# Side-chain edits at the interface between a minibinder and an ester cyclase

## The starting design and its pose

The starting design was an 88-residue helical minibinder directed at an ester cyclase from Legionellales. All structures and outcomes described here were computed, and none was measured experimentally.

Target sequence: MENLSLIKKYQNFVWDQKNSGVINDFFCEEAVIYTATKQTRSISEFKKVIESWFIGFPQLKLYWDDYICDGDKVVVRWHAQGRHDGDFLGFTPTYKNIDYSGVTIYQLAKDKIVKYWAFADMAHIKAQLIK

Starting design: SQQEKFERAEKLHRELKRAAKRGAGKRERKRVAKRYRKALLKVKAVSDPSIAAHIDFLIAALEEYAETGDEDAYESAVFDHGMLKQML

Co-folded model of the target and the binder:
């Protein structure tokens, strides 16, 4: 399906290759974006959120576990692994490994993401970084 | 504004971190925590319920650190502040 192909391309360029600079190619200008922490006010704020993950975890590896497509929505269950090698959420590097999971829901129109909801298990990340 | 109230909380959060780095005793921890808590409550007063609930968790960790000096409580407060910063 064209929607699934778009999402896989977005995942590959932005998350697998860690290239936040191409985000605008996948999102409509007025997209409503909810990251794991908040609704962002712009695509540029979303870029900064993504970059903060790459700063904190430069070797972050995502695994795209399940895709569910229905109408204009794609739902992806994923998990991630990394090591805390950079500043993240007020912590200087702890060098601890993290393993966490999440779900992202995409709503698409005219080959662009128009709504985006990311749900990540931030409590699991917190528990791994504090110990 | 919410942003101005948060900037005050951010300043006081940095004071908390400095006190922790110095190995502050209970009296100093409580003094710094009281000021930081006050700033956080001002942010809470102008925040939506989701952010307000998050601030309550942060304050709980902060008060445990102030009372006990527990390193896990301190680190929890640091993480929760970083989350709050992203939420605002």
């Amino acid at each position: 399906m064209e929607n699934l192909s778009l999402i896989k391309k977005y995942q590959n360029f932005v998350w697998d290759q860690k290239n936040s600079g191409v985000i605008n190619d996948f999102f409509c200008e007025e997209a409503v974006i909810y990251t794991a922490t908040k609704q962002t006010r712009s695509i540029s704020e979303f870029k900064k959120v993504i970059e903060s993950w790459f700063i904190g975890f430069p070797q972050l590896k995502l695994y795209w576990d399940d895709y569910i497509c229905d109408g204009d929505k794609v739902v992806v269950r994923w998990h991630a692994q990394g090591r805390h090698d950079g500043d993240f959420l007020g912590f200087t590097p702890t060098y601890k490994n993290i393993d966490y999971s999440g779900v992202t829901i995409y709503q698409l129109a005219k080959d662009k993401i128009v709504k985006y909801w990311a749900f990540a298990d931030m409590a699991h990340i917190k528990a791994q970084l504090i110990k | 504004s919410q942003q101005e109230k948060f900037e005050r909380a951010e300043k006081l959060h940095r004071e908390l971190k400095r006190a922790a780095k110095r190995g502050a005793g209970k009296r100093e921890r409580k003094r710094v925590a009281k000021r930081y808590r006050k700033a956080l409550l001002k942010v809470k007063a102008v925040s939506d319920p989701s952010i307000a609930a998050h601030i309550d968790f942060l304050i709980a960790a902060l008060e445990e650190y102030a009372e006990t000096g527990d390193e896990d409580a301190y680190e929890s407060a640091v993480f929760d502040h970083g989350m709050l910063k992203q939420m605002l």

The binder lay against the target mainly through its fourth helix. Near the middle of that helix, F79 rested among target L89, F91, I125 and K126, with V78 against target F91. Binder S76 formed a hydrogen bond to target K126, and D80 formed a salt bridge with the same lysine.

Earlier in the helix, D72 and E75 lay on target I130. Toward its end, M83 met target T37, L89 and M122, and M87 touched target T37. Binder Q86 lay against target T37 and L89 and hydrogen-bonded to target T37 and S52. From the first helix, K17 donated a hydrogen bond to the backbone of target G90.

## The middle of helix 4 and its surroundings

Round 1 combined K17->Y, F79->L, D80->V and Q86->T, and gave a large predicted loss against the starting design. The variant could not be placed reliably on the target, so its contacts were unknown. The edits had replaced the side chains that bonded to target G90, K126, T37 and S52, along with the central aromatic ring, and no single change could be blamed.

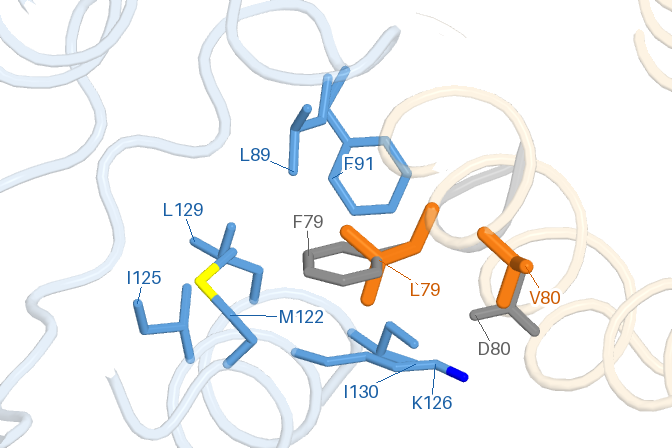
F79->L and D80->V are overlaid on the earlier pose near target L89, F91, I125 and K126, with old side chains in gray, new ones in orange and target residues in blue. Dashes in these pictures mark polar contacts in a single prediction; the text follows the consensus of the predictions, so the two can differ.

In round 2, F79->I alone produced a large predicted loss. The phenylalanine had spanned the target loop bearing L89 and F91 and the target helix bearing I125 and K126, whereas the variant had no dependable pose. Isoleucine is also hydrophobic, but it is shorter and branches next to the backbone, so it probably filled this space poorly.

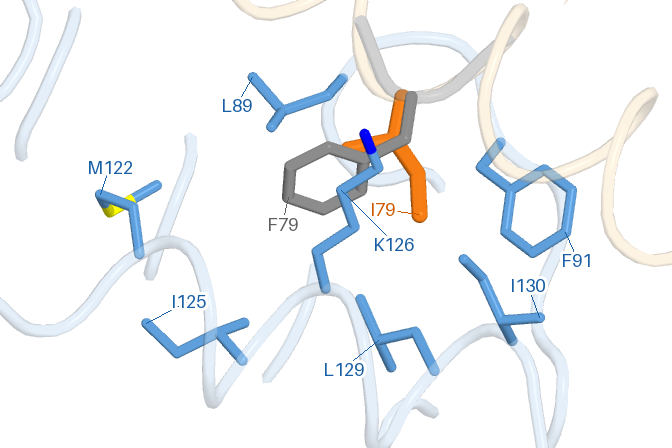
F79->I is shown among target L89, F91, I125 and K126.

Round 3 tried F79->V, with a large predicted loss as the result. Again no trustworthy pose emerged. Valine shares the beta branch of isoleucine and is smaller still, which suggested that hydrophobicity without suitable reach or shape was insufficient here.

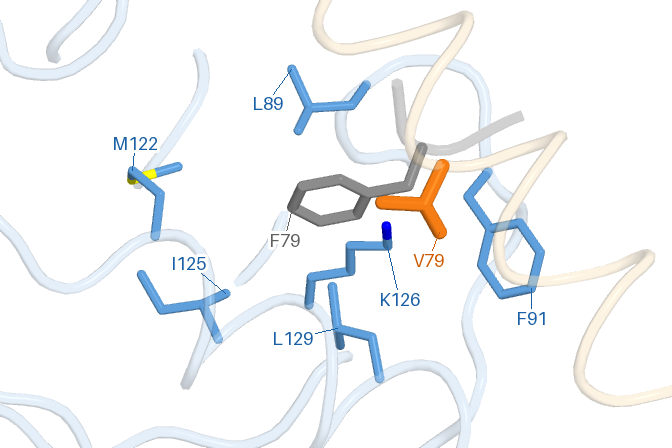
F79->V is shown with target L89, F91, I125 and K126.

The edit in round 4, M83->R, led to a large predicted loss. Methionine had lain against target T37, L89 and M122, and the arginine variant could not be positioned with confidence. A charged guanidinium group is costly to remove from water, and this largely nonpolar patch probably offered little in return.

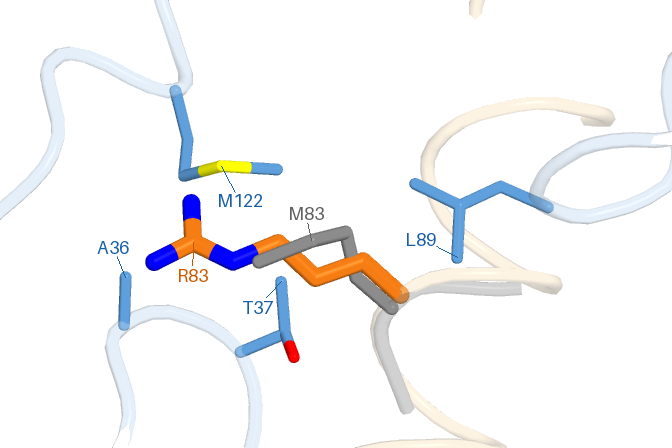
M83->R is shown beside target A36, T37, L89 and M122.

Round 5 introduced V78->L, F79->I, D80->Q and L88->Y together, for a large predicted loss. The placement of the variant was uncertain. F79->I had already been damaging alone and may have sufficed, leaving unresolved the effects of removing the charge opposite target K126, enlarging V78 beside target F91, and replacing L88, which had only grazed target K38.

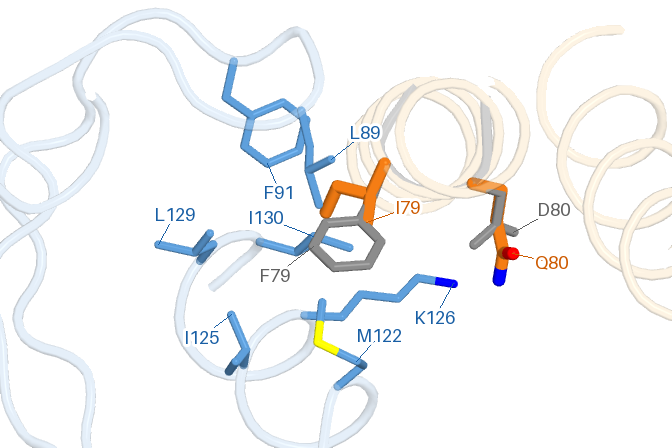
F79->I and D80->Q are overlaid on the earlier pose near target L89, F91, I125 and K126.

In round 6, S76->D brought a predicted loss. Serine had hydrogen-bonded to target K126, and although aspartate might be expected to pair with a lysine, no reliable pose was obtained. One possible cause was the crowding of another carboxylate among binder D72, E75 and D80, close to nonpolar target I130. The starting design remained the running best.

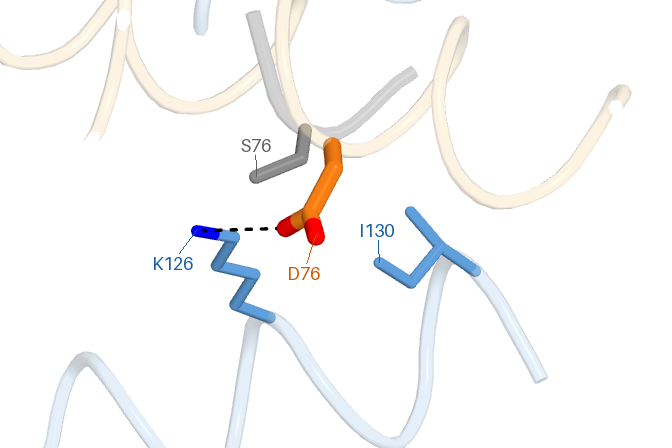
S76->D is shown next to target K126 and I130.

## Along helix 4, from target I130 to target T37

Round 7 tested E75->N and yielded a predicted gain. Both side chains lay against target I130, so the contacts alone did not explain the difference. The site adjoins the C-terminal end of a target helix, where exposed backbone carbonyls tend to disfavor negative charge, and a neutral amide may have suited it better. The edit was carried forward.

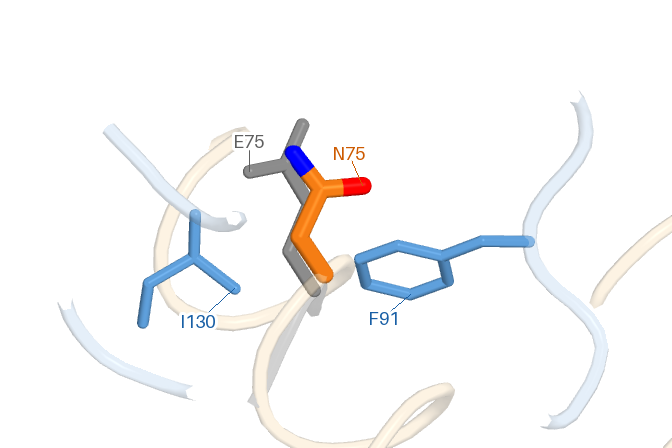
E75->N is shown with target F91 and I130.

In round 8, D72->V gave a predicted gain. In the running best, the aspartate had only brushed target I130 and K131. Valine settled against target I130, and binder N75 acquired a hydrogen bond to the backbone of that residue. A nonpolar partner for the isoleucine plausibly seated this end of the helix more closely. The running best now carried V72 and N75.

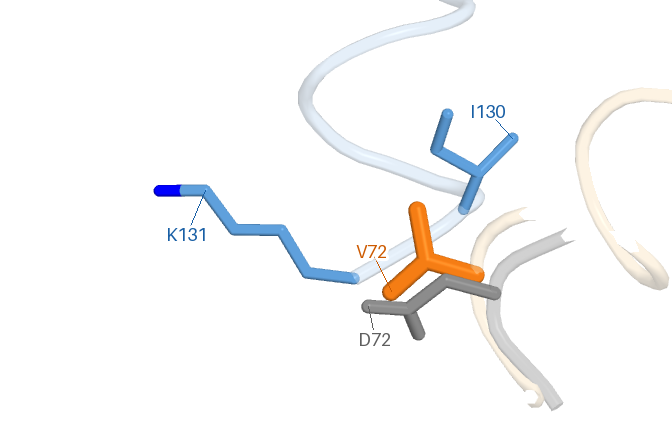
D72->V is shown beside target I130 and K131.

Round 9 made the edit Q86->E, which left the prediction essentially unchanged. In the model of the running best, glutamine touched target T37 and L89 without its earlier hydrogen bonds, and glutamate kept only the contact with T37. This end of the interface appeared to tolerate a negative charge, but the edit was not retained.

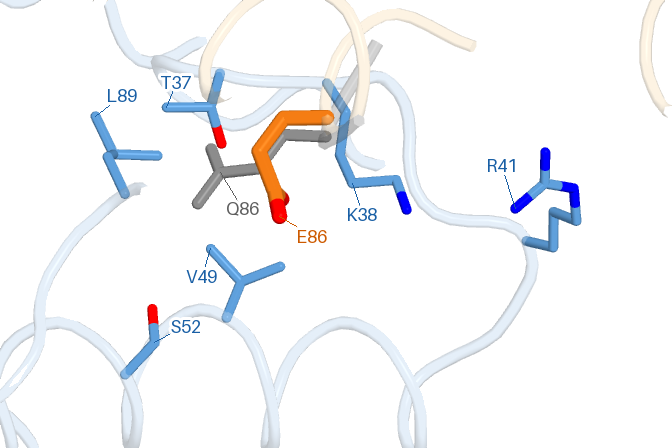
Q86->E is shown near target T37, V49, S52 and L89.

With F79->L in round 10, there was neither a clear predicted gain nor a loss. Leucine gave up target L89, F91 and I125, kept K126, and reached target F88 and L129. Elsewhere, binder S76 met target I130 and Q86 met target V49, while M83 left target T37 and L89. Leucine branches farther from the backbone and favors helices more than isoleucine or valine does, which may have allowed this rearrangement. Those residues had been tried before V72 and N75 were present, however, so the comparison was imperfect. F79 was kept.

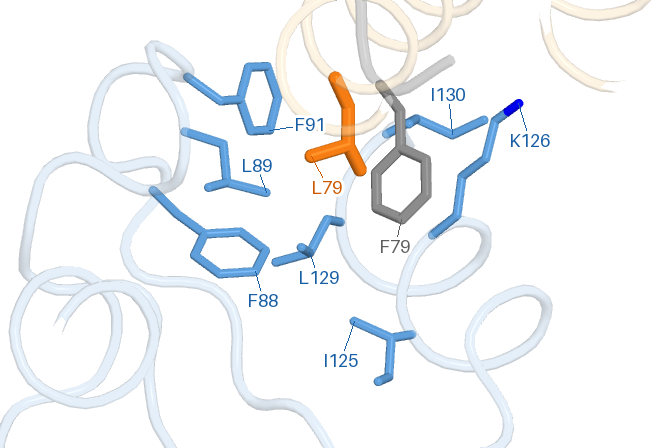
F79->L is shown among target F88, L89, F91, I125, K126 and L129.

Round 11 introduced N75->D and returned a predicted loss. Aspartate still touched target I130 but no longer hydrogen-bonded to its backbone; binder V72 also lost its contact with that residue, and F79 lost target I125. Aspartate has nearly the shape of asparagine but is charged and cannot donate a side-chain hydrogen bond. Together with round 7, this pointed to negative charge as a liability at position 75, and N75 stayed.

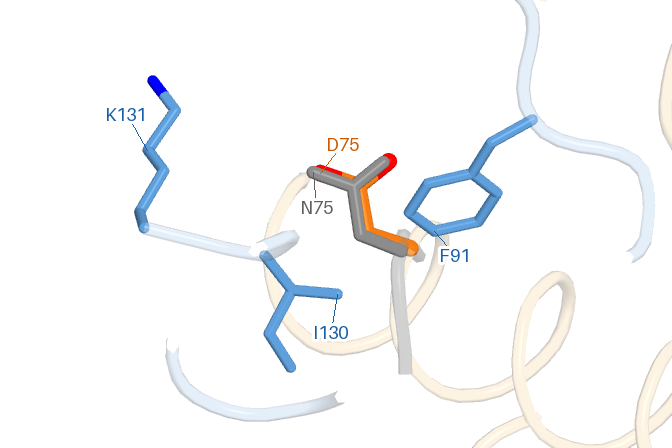
N75->D is shown with target F91, I130 and K131.

## The face toward target G90 and F91, and the binder's other surfaces

Round 12 combined G23->K, H54->N, F57->R and V78->K, and the outcome was a predicted gain. Binder positions 23, 54 and 57 had no consistent contact with the target before or after. K78 lay against target G90 and F91 as valine had, presumably through the hydrocarbon part of its side chain. Binder F79 added a contact with target L129, while K17 lost its hydrogen bond to target G90. These shifts did not clearly explain the gain, and no edit could be credited individually. All four entered the running best.

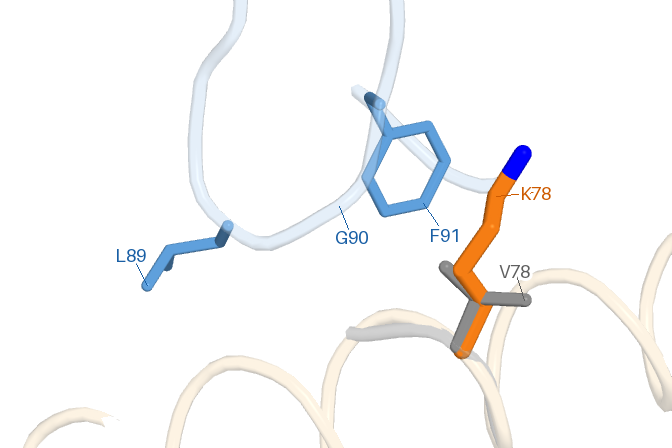
V78->K is shown beside target L89, G90 and F91.

In round 13, N75->I, F79->G, D80->K and G82->W together caused a large predicted loss. No credible pose was found. Glycine removed the central side chain and may have weakened the helix, lysine put a like charge opposite target K126, and isoleucine could not reproduce the hydrogen bond to target I130. Tryptophan added bulk where G82 had just reached target L89. Any of these could have contributed, and none was kept.

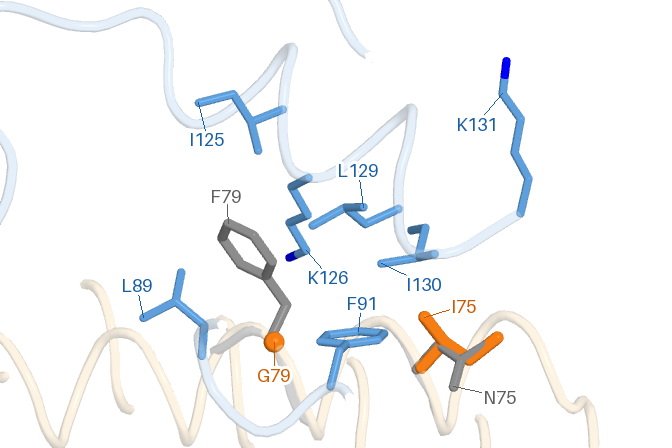
F79->G and N75->I are overlaid on the earlier pose near target L89, F91, I125, K126 and I130.

## The helix 4 positions flanking F79

Round 14 applied M83->R to the running best, and a predicted loss followed. Arginine kept the contact with target M122 but not those with T37 and L89, and binder K78 parted from target G90. The penalty was smaller than in round 4, but its recurrence in a different background supported a preference for a nonpolar side chain here. M83 was retained.

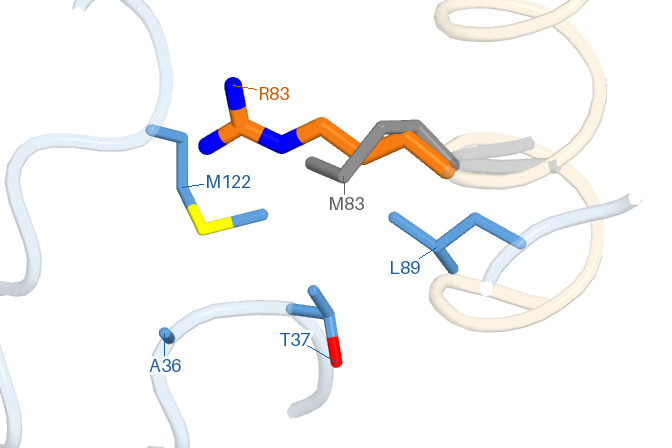
M83->R is shown with target A36, T37, L89 and M122.

In round 15, S76->A made no appreciable difference to the prediction and was not adopted. Alanine lost the hydrogen bond to target K126 and only skimmed that residue and target I130. The serine hydroxyl therefore seemed dispensable, so the loss in round 6 more likely reflected what aspartate had introduced than what it had removed.

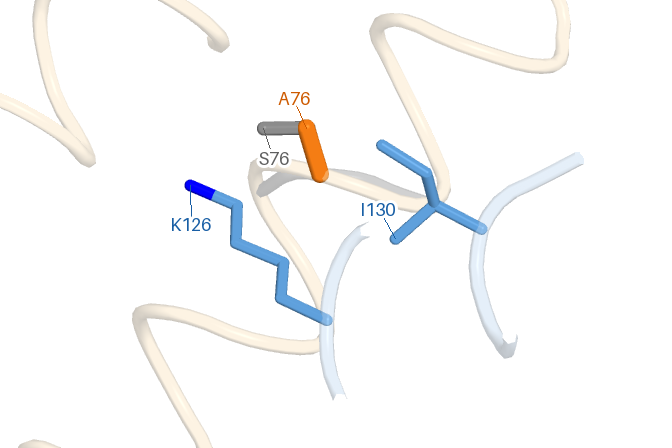
S76->A is shown next to target K126 and I130.

Round 16 tested V72->A, which resulted in a predicted loss. Alanine scarcely reached target I130, and the hydrogen bond from binder N75 to its backbone disappeared. This mirrored round 8 and suggested that position 72 needed nonpolar bulk, beyond the mere absence of charge. V72 stayed in place.

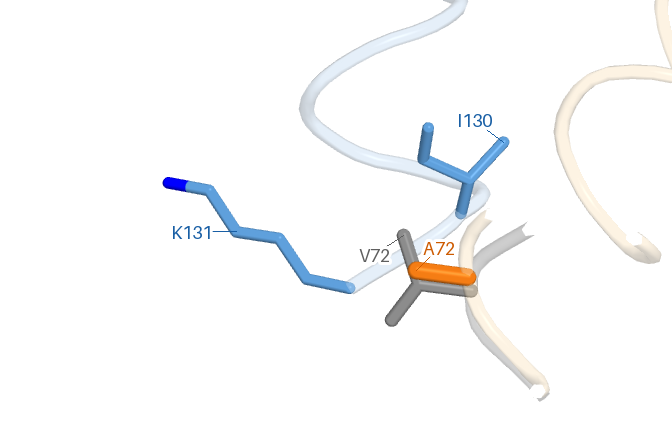
V72->A is shown beside target I130 and K131.

The edit in round 17, Q86->R, was neutral in the prediction and was not carried forward. Arginine preserved the packing against target T37 and L89 and the hydrogen bond to target S52, losing the one to T37. With glutamine, glutamate and arginine all tolerated, charge appeared to matter little at this position.

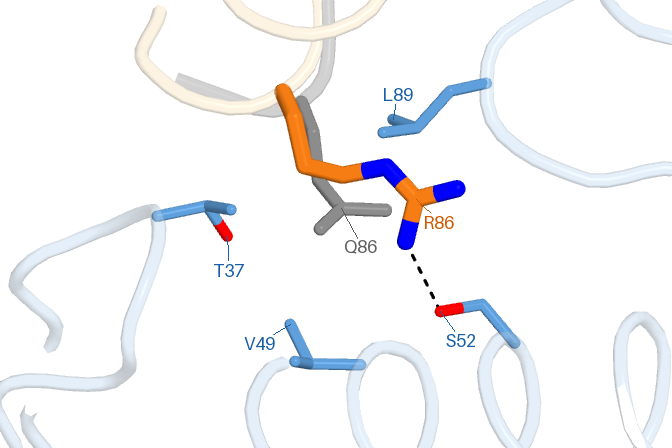
Q86->R is shown near target T37, V49, S52 and L89.

In round 18, N75->R left the prediction about level with the running best. Arginine maintained the packing against target F91 and I130 and hydrogen-bonded to the backbones of target I130 and K131. Meanwhile, binder K78 lost target G90, and Q86 lost its hydrogen bond to target T37. The added bond may have been offset or simply worth little, and N75 was kept.

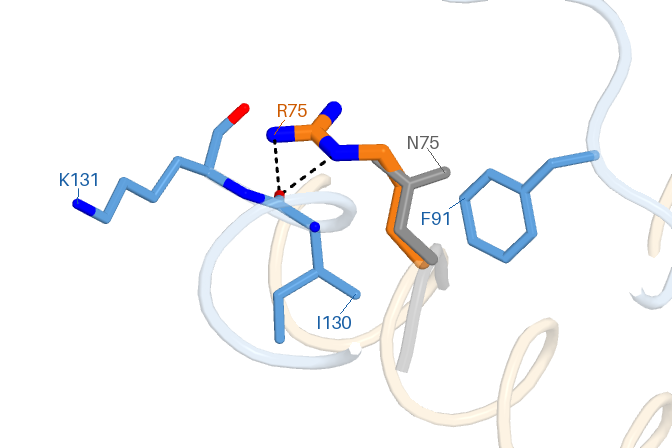
N75->R is shown with target F91, I130 and K131.

Round 19 tried N75->L, with no evident predicted gain or loss. Leucine lay against target F91 and I130 without any backbone hydrogen bond, and binder K78 again lost target G90. The bond thus seemed unnecessary when a nonpolar side chain occupied the site, and avoidance of negative charge best fitted all the variants at position 75. The running best was unchanged.

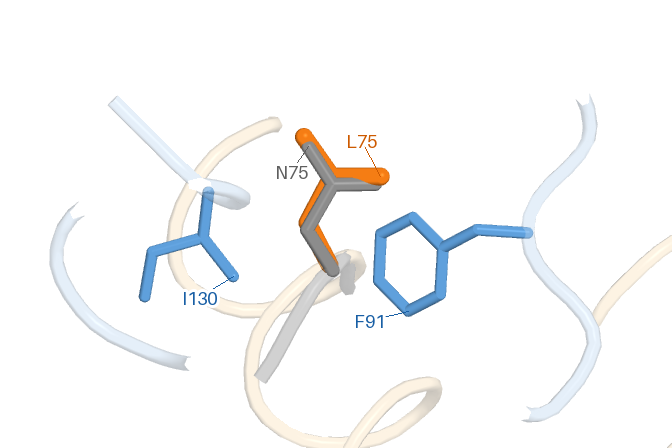
N75->L is shown beside target F91 and I130.

## The whole interface

The best design overall came from round 12 and represented a large predicted gain over the start. It carried G23->K, H54->N, F57->R, D72->V, E75->N and V78->K, and its interface was modelled with confidence.

Final design: SQQEKFERAEKLHRELKRAAKRKAGKRERKRVAKRYRKALLKVKAVSDPSIAANIDRLIAALEEYAETGDEVAYNSAKFDHGMLKQML

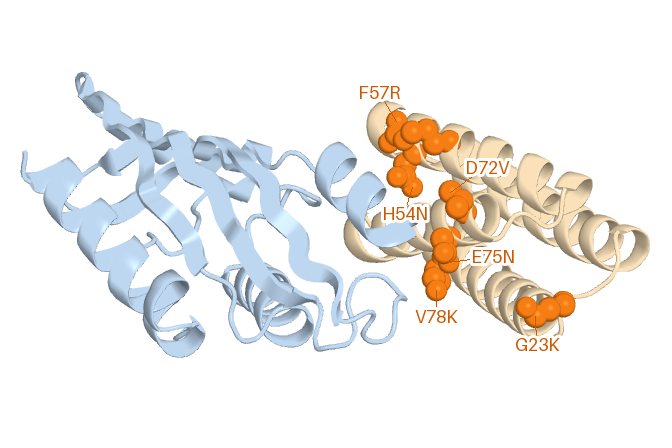
The final complex is shown with the target in pale blue, the binder in pale orange and the side chains that differ from the start as orange spheres.

The predictions favored a helix with a hydrophobic center at binder positions 79 and 83. Phenylalanine at 79 covered target L89, F91, I125, K126 and L129, and leucine was a workable alternative once V72 and N75 were present. Methionine at 83 suited target T37, L89 and M122. Beside target I130, the predictions favored a nonpolar residue with the reach of valine at 72 and a non-acidic residue at 75, where asparagine, arginine and leucine fared alike.

The surrounding positions appeared more permissive: serine or alanine served at 76, and glutamine, glutamate or arginine at 86. Binder K78 against target G90 and F91, and the salt bridge from D80 to target K126, belonged to the best design, although neither position was edited in isolation. The choices to avoid, according to the predictions, were isoleucine or valine at 79, arginine at 83, alanine at 72, and acidic side chains at 72, 75 or 76, even with target lysines nearby.